# Fitting a nanobody to the helices of FlgN

A protein surface that mixes oily and charged groups poses an awkward problem. Burying a hydrophobic side chain pays only if the shapes match, while burying a polar one strips away water that the binder must replace with a suitable partner. The site on our target, the FlgN protein from Halodesulfovibrio, has both kinds, spread over helices and their neighboring loops.

The FlgN sequence: MRVQPMDELITLLSKQAEQIEKLESHAATLAHDPQQIQRYRCILEEKARLLSGLAHLSQPITKKMPPEKATPVQHMLNRFSQSATTSMRIGSPFYMSALLYPQDHQPGQPNDLQLFIQQLKEQE

The starting nanobody (VHH): QLQLVESGGGLVQAGGSLRLSCTASGSTYQMGWFRQGPGKEREFVAYIDVSDGSTYYADSVKGRFTISRDNAKNTLYLQMNSLKSEDTAVYYCAALESEFSIGLVWGKGTRVTVSS

The two are predicted to dock like this:
Amino acid sequence: MRVQPMDELITLLSKQAEQIEKLESHAATLAHDPQQIQRYRCILEEKARLLSGLAHLSQPITKKMPPEKATPVQHMLNRFSQSATTSMRIGSPFYMSALLYPQDHQPGQPNDLQLFIQQLKEQE
Amino acid sequence: QLQLVESGGGLVQAGGSLRLSCTASGSTYQMGWFRQGPGKEREFVAYIDVSDGSTYYADSVKGRFTISRDNAKNTLYLQMNSLKSEDTAVYYCAALESEFSIGLVWGKGTRVTVSS
């Protein structure tokens, strides 16, 4: 059986979320060392770059989906990518670190991308 | 645990000014402001890098808002001049805490309403 577009999308997004989690863990190890500030900034820029391309990267998959399922998914992915693009235009590591985290987020809770993936999984 | 407390919000006429304050209960590495208007997504306003004092502003507020910090008081300020109705929002102070993950710590927000 060929892979369903939703399963293909979940696989793609899960790989991106895992990559971002690794970047954030790495940046956390550097946050207390002033001599590592440039590496810290580079890691946050990579997080923003991955998110900024997410909607585009997902398009070949979402185009295979019925419009009623594709439209809300595309809307959410566009939100993630637009916020990330804006953070890179400003050039702020502070803004980049806020990507995926609403103001009421608590440590240990899933971030917005992880939550979105969970929601996609639960639709089936 | 780091706490951020905002103050200084209120009702102001268009063209007016307000100064927001945010006091941190402990050490911070980077601090800034976000805002969220009615029915809108959260947007970045301004940020200050504590290490070198450099500042950044969203295009919508450049030339009207000034971010600053008083290191002795551990307090962040946002001076808002020439206020417009589109500046109406809840303003959130946020900080990058130096000892923890890259997630931000957030205040509860202070409301600014700009009337015409």
């Amino acid at each position: 059986m060929r892979v369903q577009p939703m399963d293909e999308l979940i696989t793609l997004l899960s790989k991106q979320a895992e990559q971002i989690e690794k970047l954030e863990s790495h940046a956390a190890t550097l946050a207390h060392d002033p001599q590592q500030i440039q590496r810290y900034r580079c890691i946050l820029e990579e997080k923003a770059r991955l998110l900024s391309g997410l909607a585009h990267l997902s398009q070949p998959i979402t185009k295979k989906m019925p419009p009623e399922k594709a439209t809300p998914v595309q809307h959410m992915l566009n939100r993630f990518s637009q916020s990330a693009t804006t953070s890179m235009r400003i050039g702020s590591p502070f803004y980049m670190s806020a990507l995926l985290y609403p103001q009421d987020h608590q440590p240990g809770q899933p971030n917005d991308l992880q939550l979105f993936i969970q929601q996609l999984k639960e639709q089936e | 645990q780091l706490q951020l407390v905002e103050s200084g919000g209120g009702l102001v006429q268009a063209g007016g000014s307000l100064r927001l304050s945010c006091t941190a209960s402990g050490s911070t590495y980077q601090m800034g402001w976000f805002r969220q208007g009615p029915g809108k997504e959260r947007e970045f306003v301004a940020y200050i890098d504590v290490s070198d004092g450099s500042t950044y502003y969203a295009d919508s507020v450049k030339g009207r808002f000034t971010i600053s910090r008083d290191n002795a008081k551990n307090t962040l300020y946002l001076q808002m001049n020439s206020l417009k109705s589109e500046d109406t929002a809840v303003y959130y102070c946020a900080a990058l805490e130096s000892e923890f993950s890259i997630g931000l710590v957030w205040g509860k927000g202070t409301r600014v309403t700009v009337s015409s």

Numbering runs sequentially along each chain, without an antibody scheme. A script chooses the mutations, and each variant is built on the best design so far and compared with it. Every structure here is computed, and every binding outcome is inferred from those predictions rather than measured.

## 1. Q30R

The nanobody's Q30, in its first binding loop (CDR1), rests against FlgN's F94. Arginine makes this side chain longer and positively charged. Predicted affinity decreases, and the starting design stays. The variant has no reliable modelled pose, so no new contacts can explain the loss, though a charge may be unwelcome beside that hydrophobic ring.

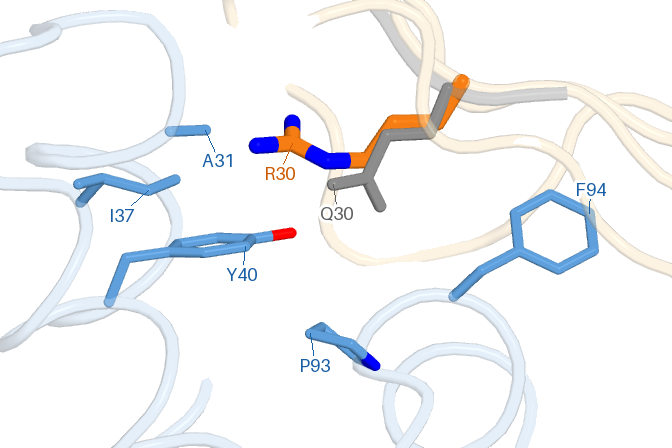
Q30R near FlgN's I37, Y40, P93 and F94, with the old side chain in gray, the new one in orange and target residues in blue. Only one of the repeated predictions is pictured each time, with dashes for its possible hydrogen bonds; the description keeps to bonds found in a majority of the models.

## 2. I102F

In the third binding loop (CDR3), I102 lies against the target's A27, A28 and Y40. Changing it to phenylalanine gives a poorer predicted binder, whose placement on FlgN is uncertain. Alanines let a partner come close to the helix backbone, and a broad, rigid ring may not fit where isoleucine does.

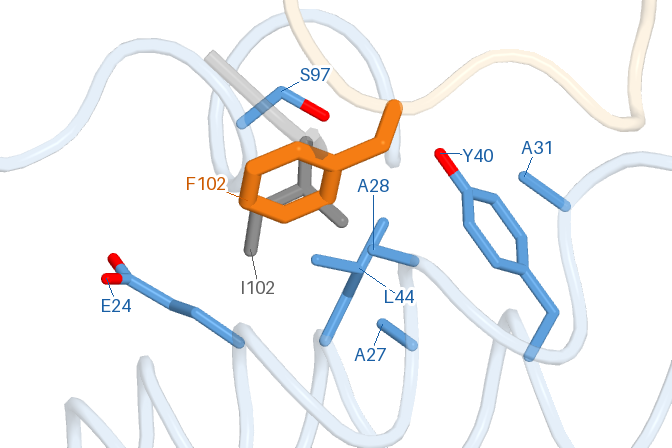
I102F among target residues including A27, A28 and Y40.

## 3. G103P

Next along the loop, G103 only grazes FlgN's S97. With proline here, the variant ranks worse and is set aside. No dependable complex emerges. Glycine allows the widest range of backbone angles and proline the narrowest, so the loop may lose a shape it needs.

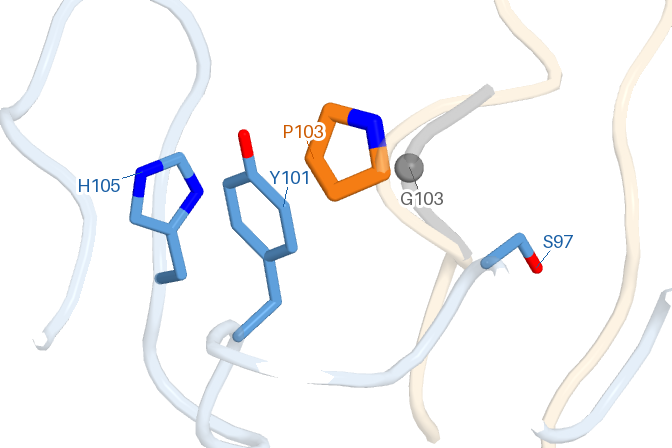
G103P beside the target's S97, Y101 and H105.

## 4. G32M

G32, at the end of CDR1, makes glancing contact with target F94. Methionine adds a long, flexible side chain where there was none. The result is a predicted loss, with no clear docking arrangement. One possibility is that the space above glycine is needed to accommodate the target's ring.

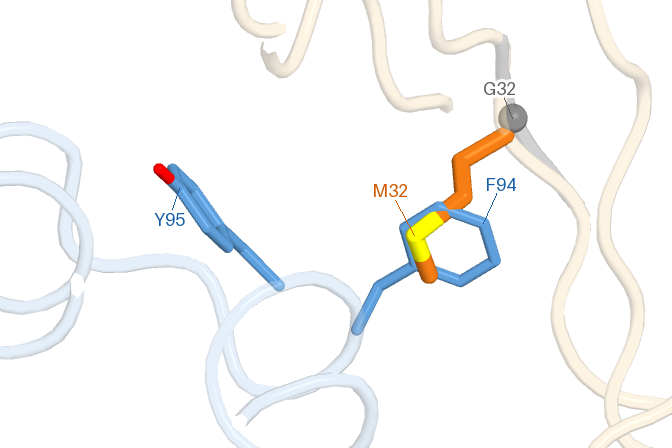
G32M laid onto the earlier design's pose, with FlgN's F94 and Y95.

## 5. L104P

The nanobody's L104, late in CDR3, touches the target's F94 and A98. Swapping in proline leaves predicted affinity about the same, and leucine is retained. Proline keeps the contact with A98 but gives up F94, suggesting that this particular contact with the ring is dispensable in the starting design.

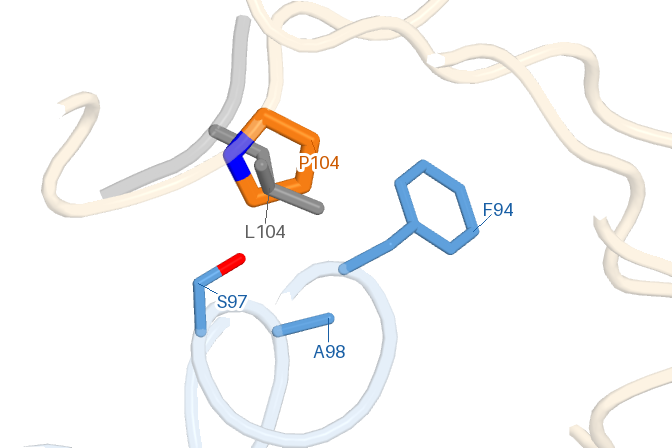
L104P with the target's F94, S97 and A98.

## 6. Y47F

Y47, at the start of the second binding loop (CDR2), leans on FlgN's S92 and F94. Phenylalanine removes only its hydroxyl group. Predicted affinity is lower, and the binding geometry becomes uncertain. The hydroxyl seems to matter, but tyrosine shows no hydrogen bond to the target that would explain why.

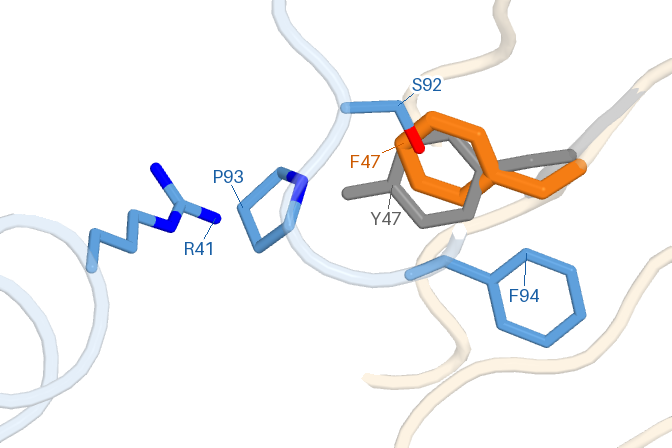
Y47F overlaid on the earlier design's pose, near target residues R41, S92, P93 and F94.

## 7. M31E

M31 in CDR1 just brushes target F94, and glutamate puts a negative charge in its place. The variant ranks about level with the starting design, which remains the best design so far. Glutamate's contact with F94 is equally faint, so this side chain probably contributes little to the interface.

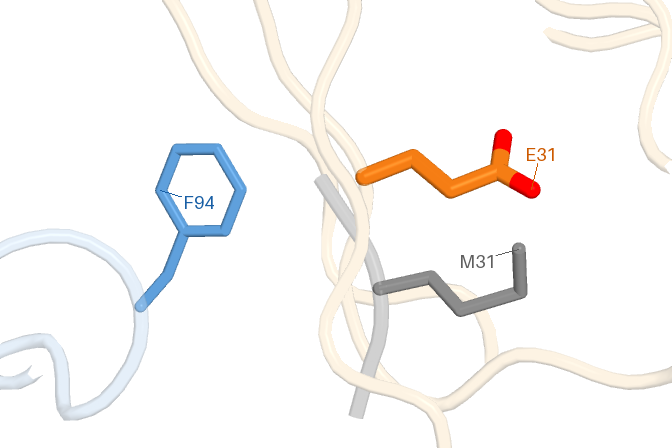
M31E shown with FlgN's F94.

## 8. Q30W

This mutation replaces the nanobody's Q30, which sits against target F94, with tryptophan. Predicted affinity increases, and Q30W is carried forward. The new side chain keeps F94 and also reaches FlgN's I37, Y40, L44 and P93. Its flat, largely nonpolar surface appears to span this hydrophobic patch in a way that polar glutamine and charged arginine cannot.

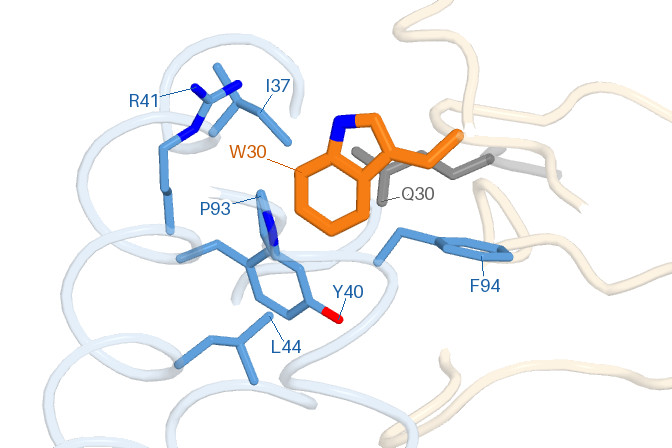
Q30W amid the target's I37, Y40, L44, P93 and F94.

## 9. A94V

The nanobody's A94, at the base of CDR3, contacts FlgN's F94 (the shared number is a coincidence). Valine adds two methyl groups. Against the design carrying Q30W, the predicted loss is large, and no trustworthy pose remains. The fit around the target's ring is probably too close for a branched side chain.

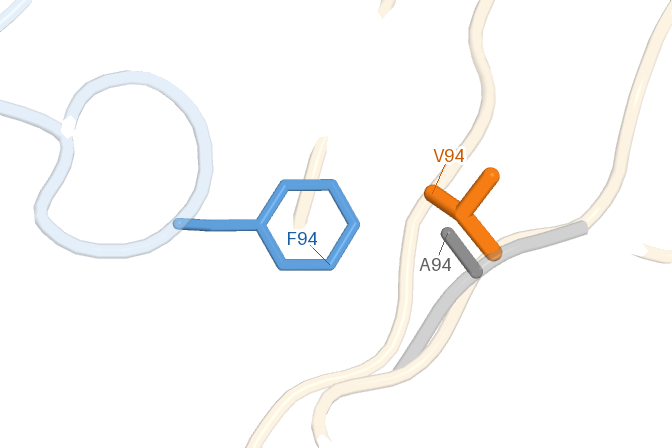
The nanobody's A94V next to the target's F94.

## 10. G32W

Tryptophan, the largest side chain, now replaces the nanobody's G32, which skims target F94. The variant ranks far worse and cannot be placed reliably on FlgN. Together with the methionine result, this suggests that bulk here takes up room the target needs. A residue with little contact does not necessarily mark a cavity to fill.

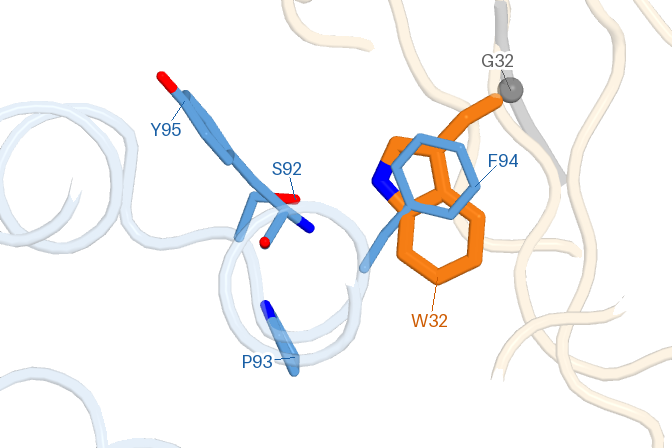
G32W superimposed on the earlier design's pose, with FlgN's S92, P93, F94 and Y95.

## 11. D49N

D49 in CDR2 forms a salt bridge with the target's R41. Asparagine has nearly the same shape but no charge. Predicted affinity decreases sharply, so aspartate stays. Losing the attraction to R41 is the simplest explanation, although the modelled complex is too uncertain to show what asparagine does.

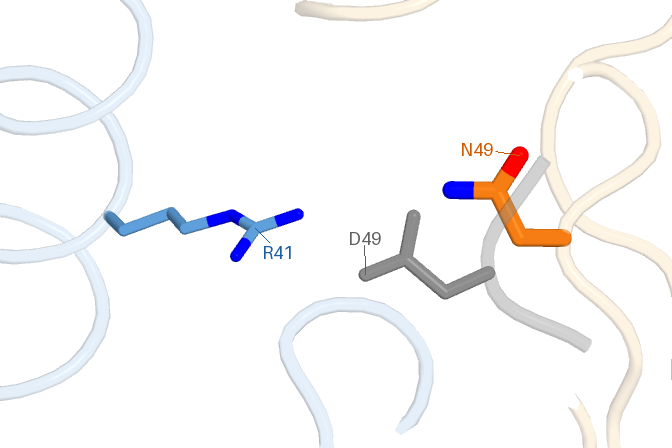
D49N alongside FlgN's R41.

## 12. G103F

In the best design so far, the nanobody's G103 has no consistent contact with FlgN. Substituting phenylalanine gives a better predicted binder, and G103F joins Q30W. The ring settles against Y101 and H105 in a target loop. It probably helps by extending the interface without restricting the backbone as proline would.

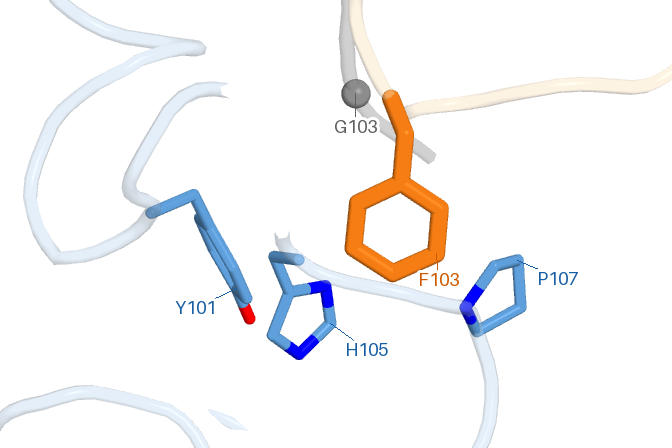
G103F with the target's Y101, H105 and P107.

## 13. Y56R

Y56, on the strand leaving CDR2, lies against target I90 and is changed to arginine. The predicted gain is large, making this the best design so far.

R56 still touches I90 and adds a hydrogen bond to its backbone. Arginine's carbon chain can cover a hydrophobic group while its tip donates to a carbonyl, which plausibly explains the gain. The interface also adjusts elsewhere: the nanobody's F44 picks up target S92, while its Q36 loses a hydrogen bond to target Q103.

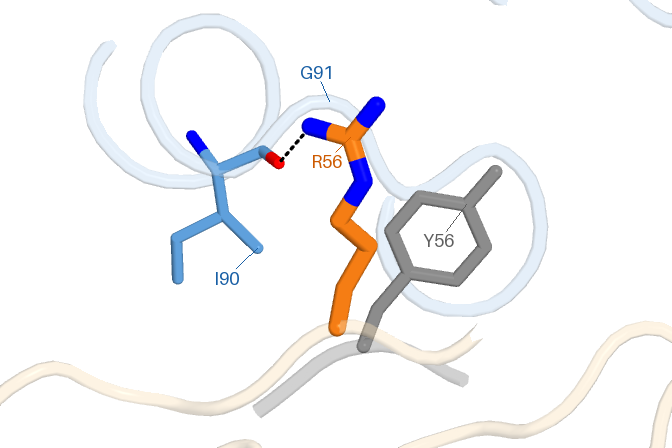
Y56R beside FlgN's I90 and G91.

## 14. W30Q

The nanobody's W30, covering target I37, Y40, L44, P93 and F94, reverts to glutamine. Predicted affinity is much lower, and tryptophan is kept.

Glutamine touches F94 and hydrogen bonds to its backbone but lets go of the rest of the patch. The nanobody's F44, Y47 and L96 also lose their contacts with target S92, P93 and Y40, respectively. Tryptophan therefore seems to help seat other residues too, and the new hydrogen bond does not compensate.

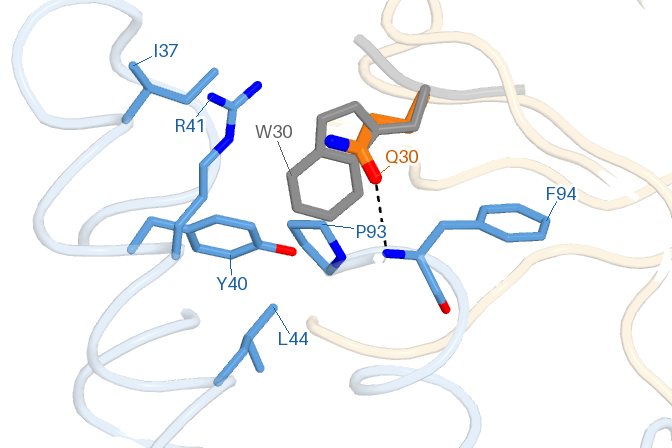
W30Q among the target's I37, Y40, L44, P93 and F94.

## 15. G32M

Methionine again replaces the nanobody's G32, still only lightly touching target F94, this time alongside W30, R56 and F103. The variant is a far poorer predicted binder, with no well-defined pose. The mutations made elsewhere apparently do nothing to relieve crowding here.

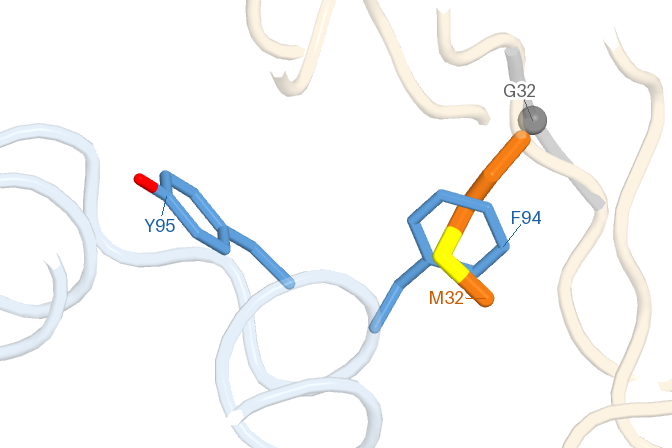
G32M placed on the earlier design's pose, near target F94 and Y95.

## 16. L104I

The nanobody's L104 now rests on target F94. Isoleucine has the same atoms but branches closer to the backbone. A large predicted loss follows, and the complex is no longer placed with any certainty. Proline lost the F94 contact harmlessly in the starting design, so lost packing alone is an unconvincing explanation. The shifted branch might crowd its neighbors, but the contacts do not settle this.

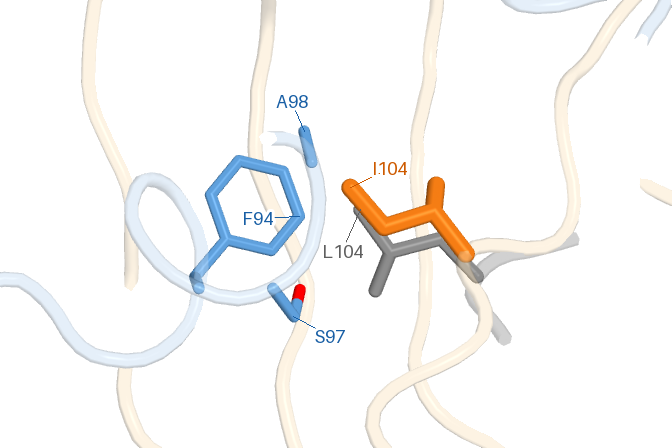
L104I near FlgN's F94, S97 and A98.

## 17. F103R

Arginine replaces the nanobody's F103, which sits against target Y101 and H105. Predicted affinity is essentially unchanged, and phenylalanine stays.

R103 touches Y101, hydrogen bonds to it and forms a salt bridge with target E24. However, it gives up H105 and comes near the target's positively charged K47, while the nanobody's I102 loses contact with E24. These benefits and costs may roughly cancel.

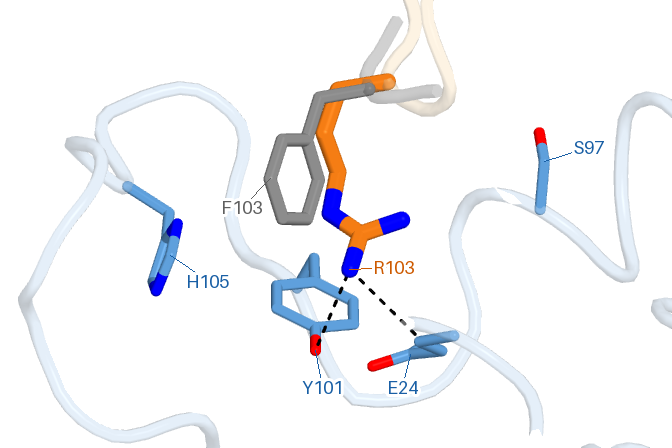
F103R with the target's E24, S97, Y101 and H105.

## The resulting design

The best design overall carries Q30W, Y56R and G103F. It ranks far better than the starting nanobody, and its interface is predicted with confidence.

Its sequence: QLQLVESGGGLVQAGGSLRLSCTASGSTYWMGWFRQGPGKEREFVAYIDVSDGSTRYADSVKGRFTISRDNAKNTLYLQMNSLKSEDTAVYYCAALESEFSIFLVWGKGTRVTVSS

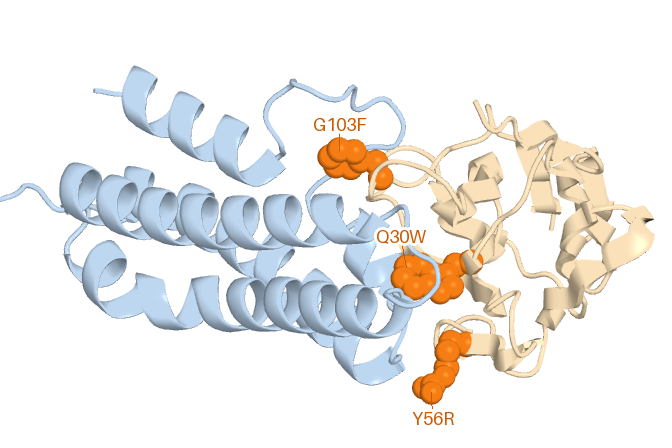
The whole final complex, with FlgN in pale blue, the nanobody in pale orange and the Q30W, Y56R and G103F side chains as orange spheres.

## What FlgN wants from a binder

The predictions favor a close hydrophobic fit around the target's F94, supplied by the nanobody's W30, F34, F44, Y47, A94 and L104. Position 30 does best with a large aromatic side chain that also reaches target I37, Y40 and L44. Nearby, the nanobody's I102 suits the surface at target A27 and A28.

Around this core, the predictions favor well-matched polar groups: arginine at nanobody position 56 for the backbone of target I90, and a negative charge at 49. The nanobody's E41 and D59 pair with target R79 and R89, and its R42 bonds to the target's backbone, though no variant tests these. Position 103 accepts phenylalanine or arginine against target Y101.

The predictions argue against bulk at nanobody positions 32 and 94, arginine or glutamine at 30, phenylalanine at 102 and proline at 103. They also discourage the seemingly mild swaps Y47F, D49N and L104I, favoring a binder that keeps tyrosine, aspartate and leucine at those positions.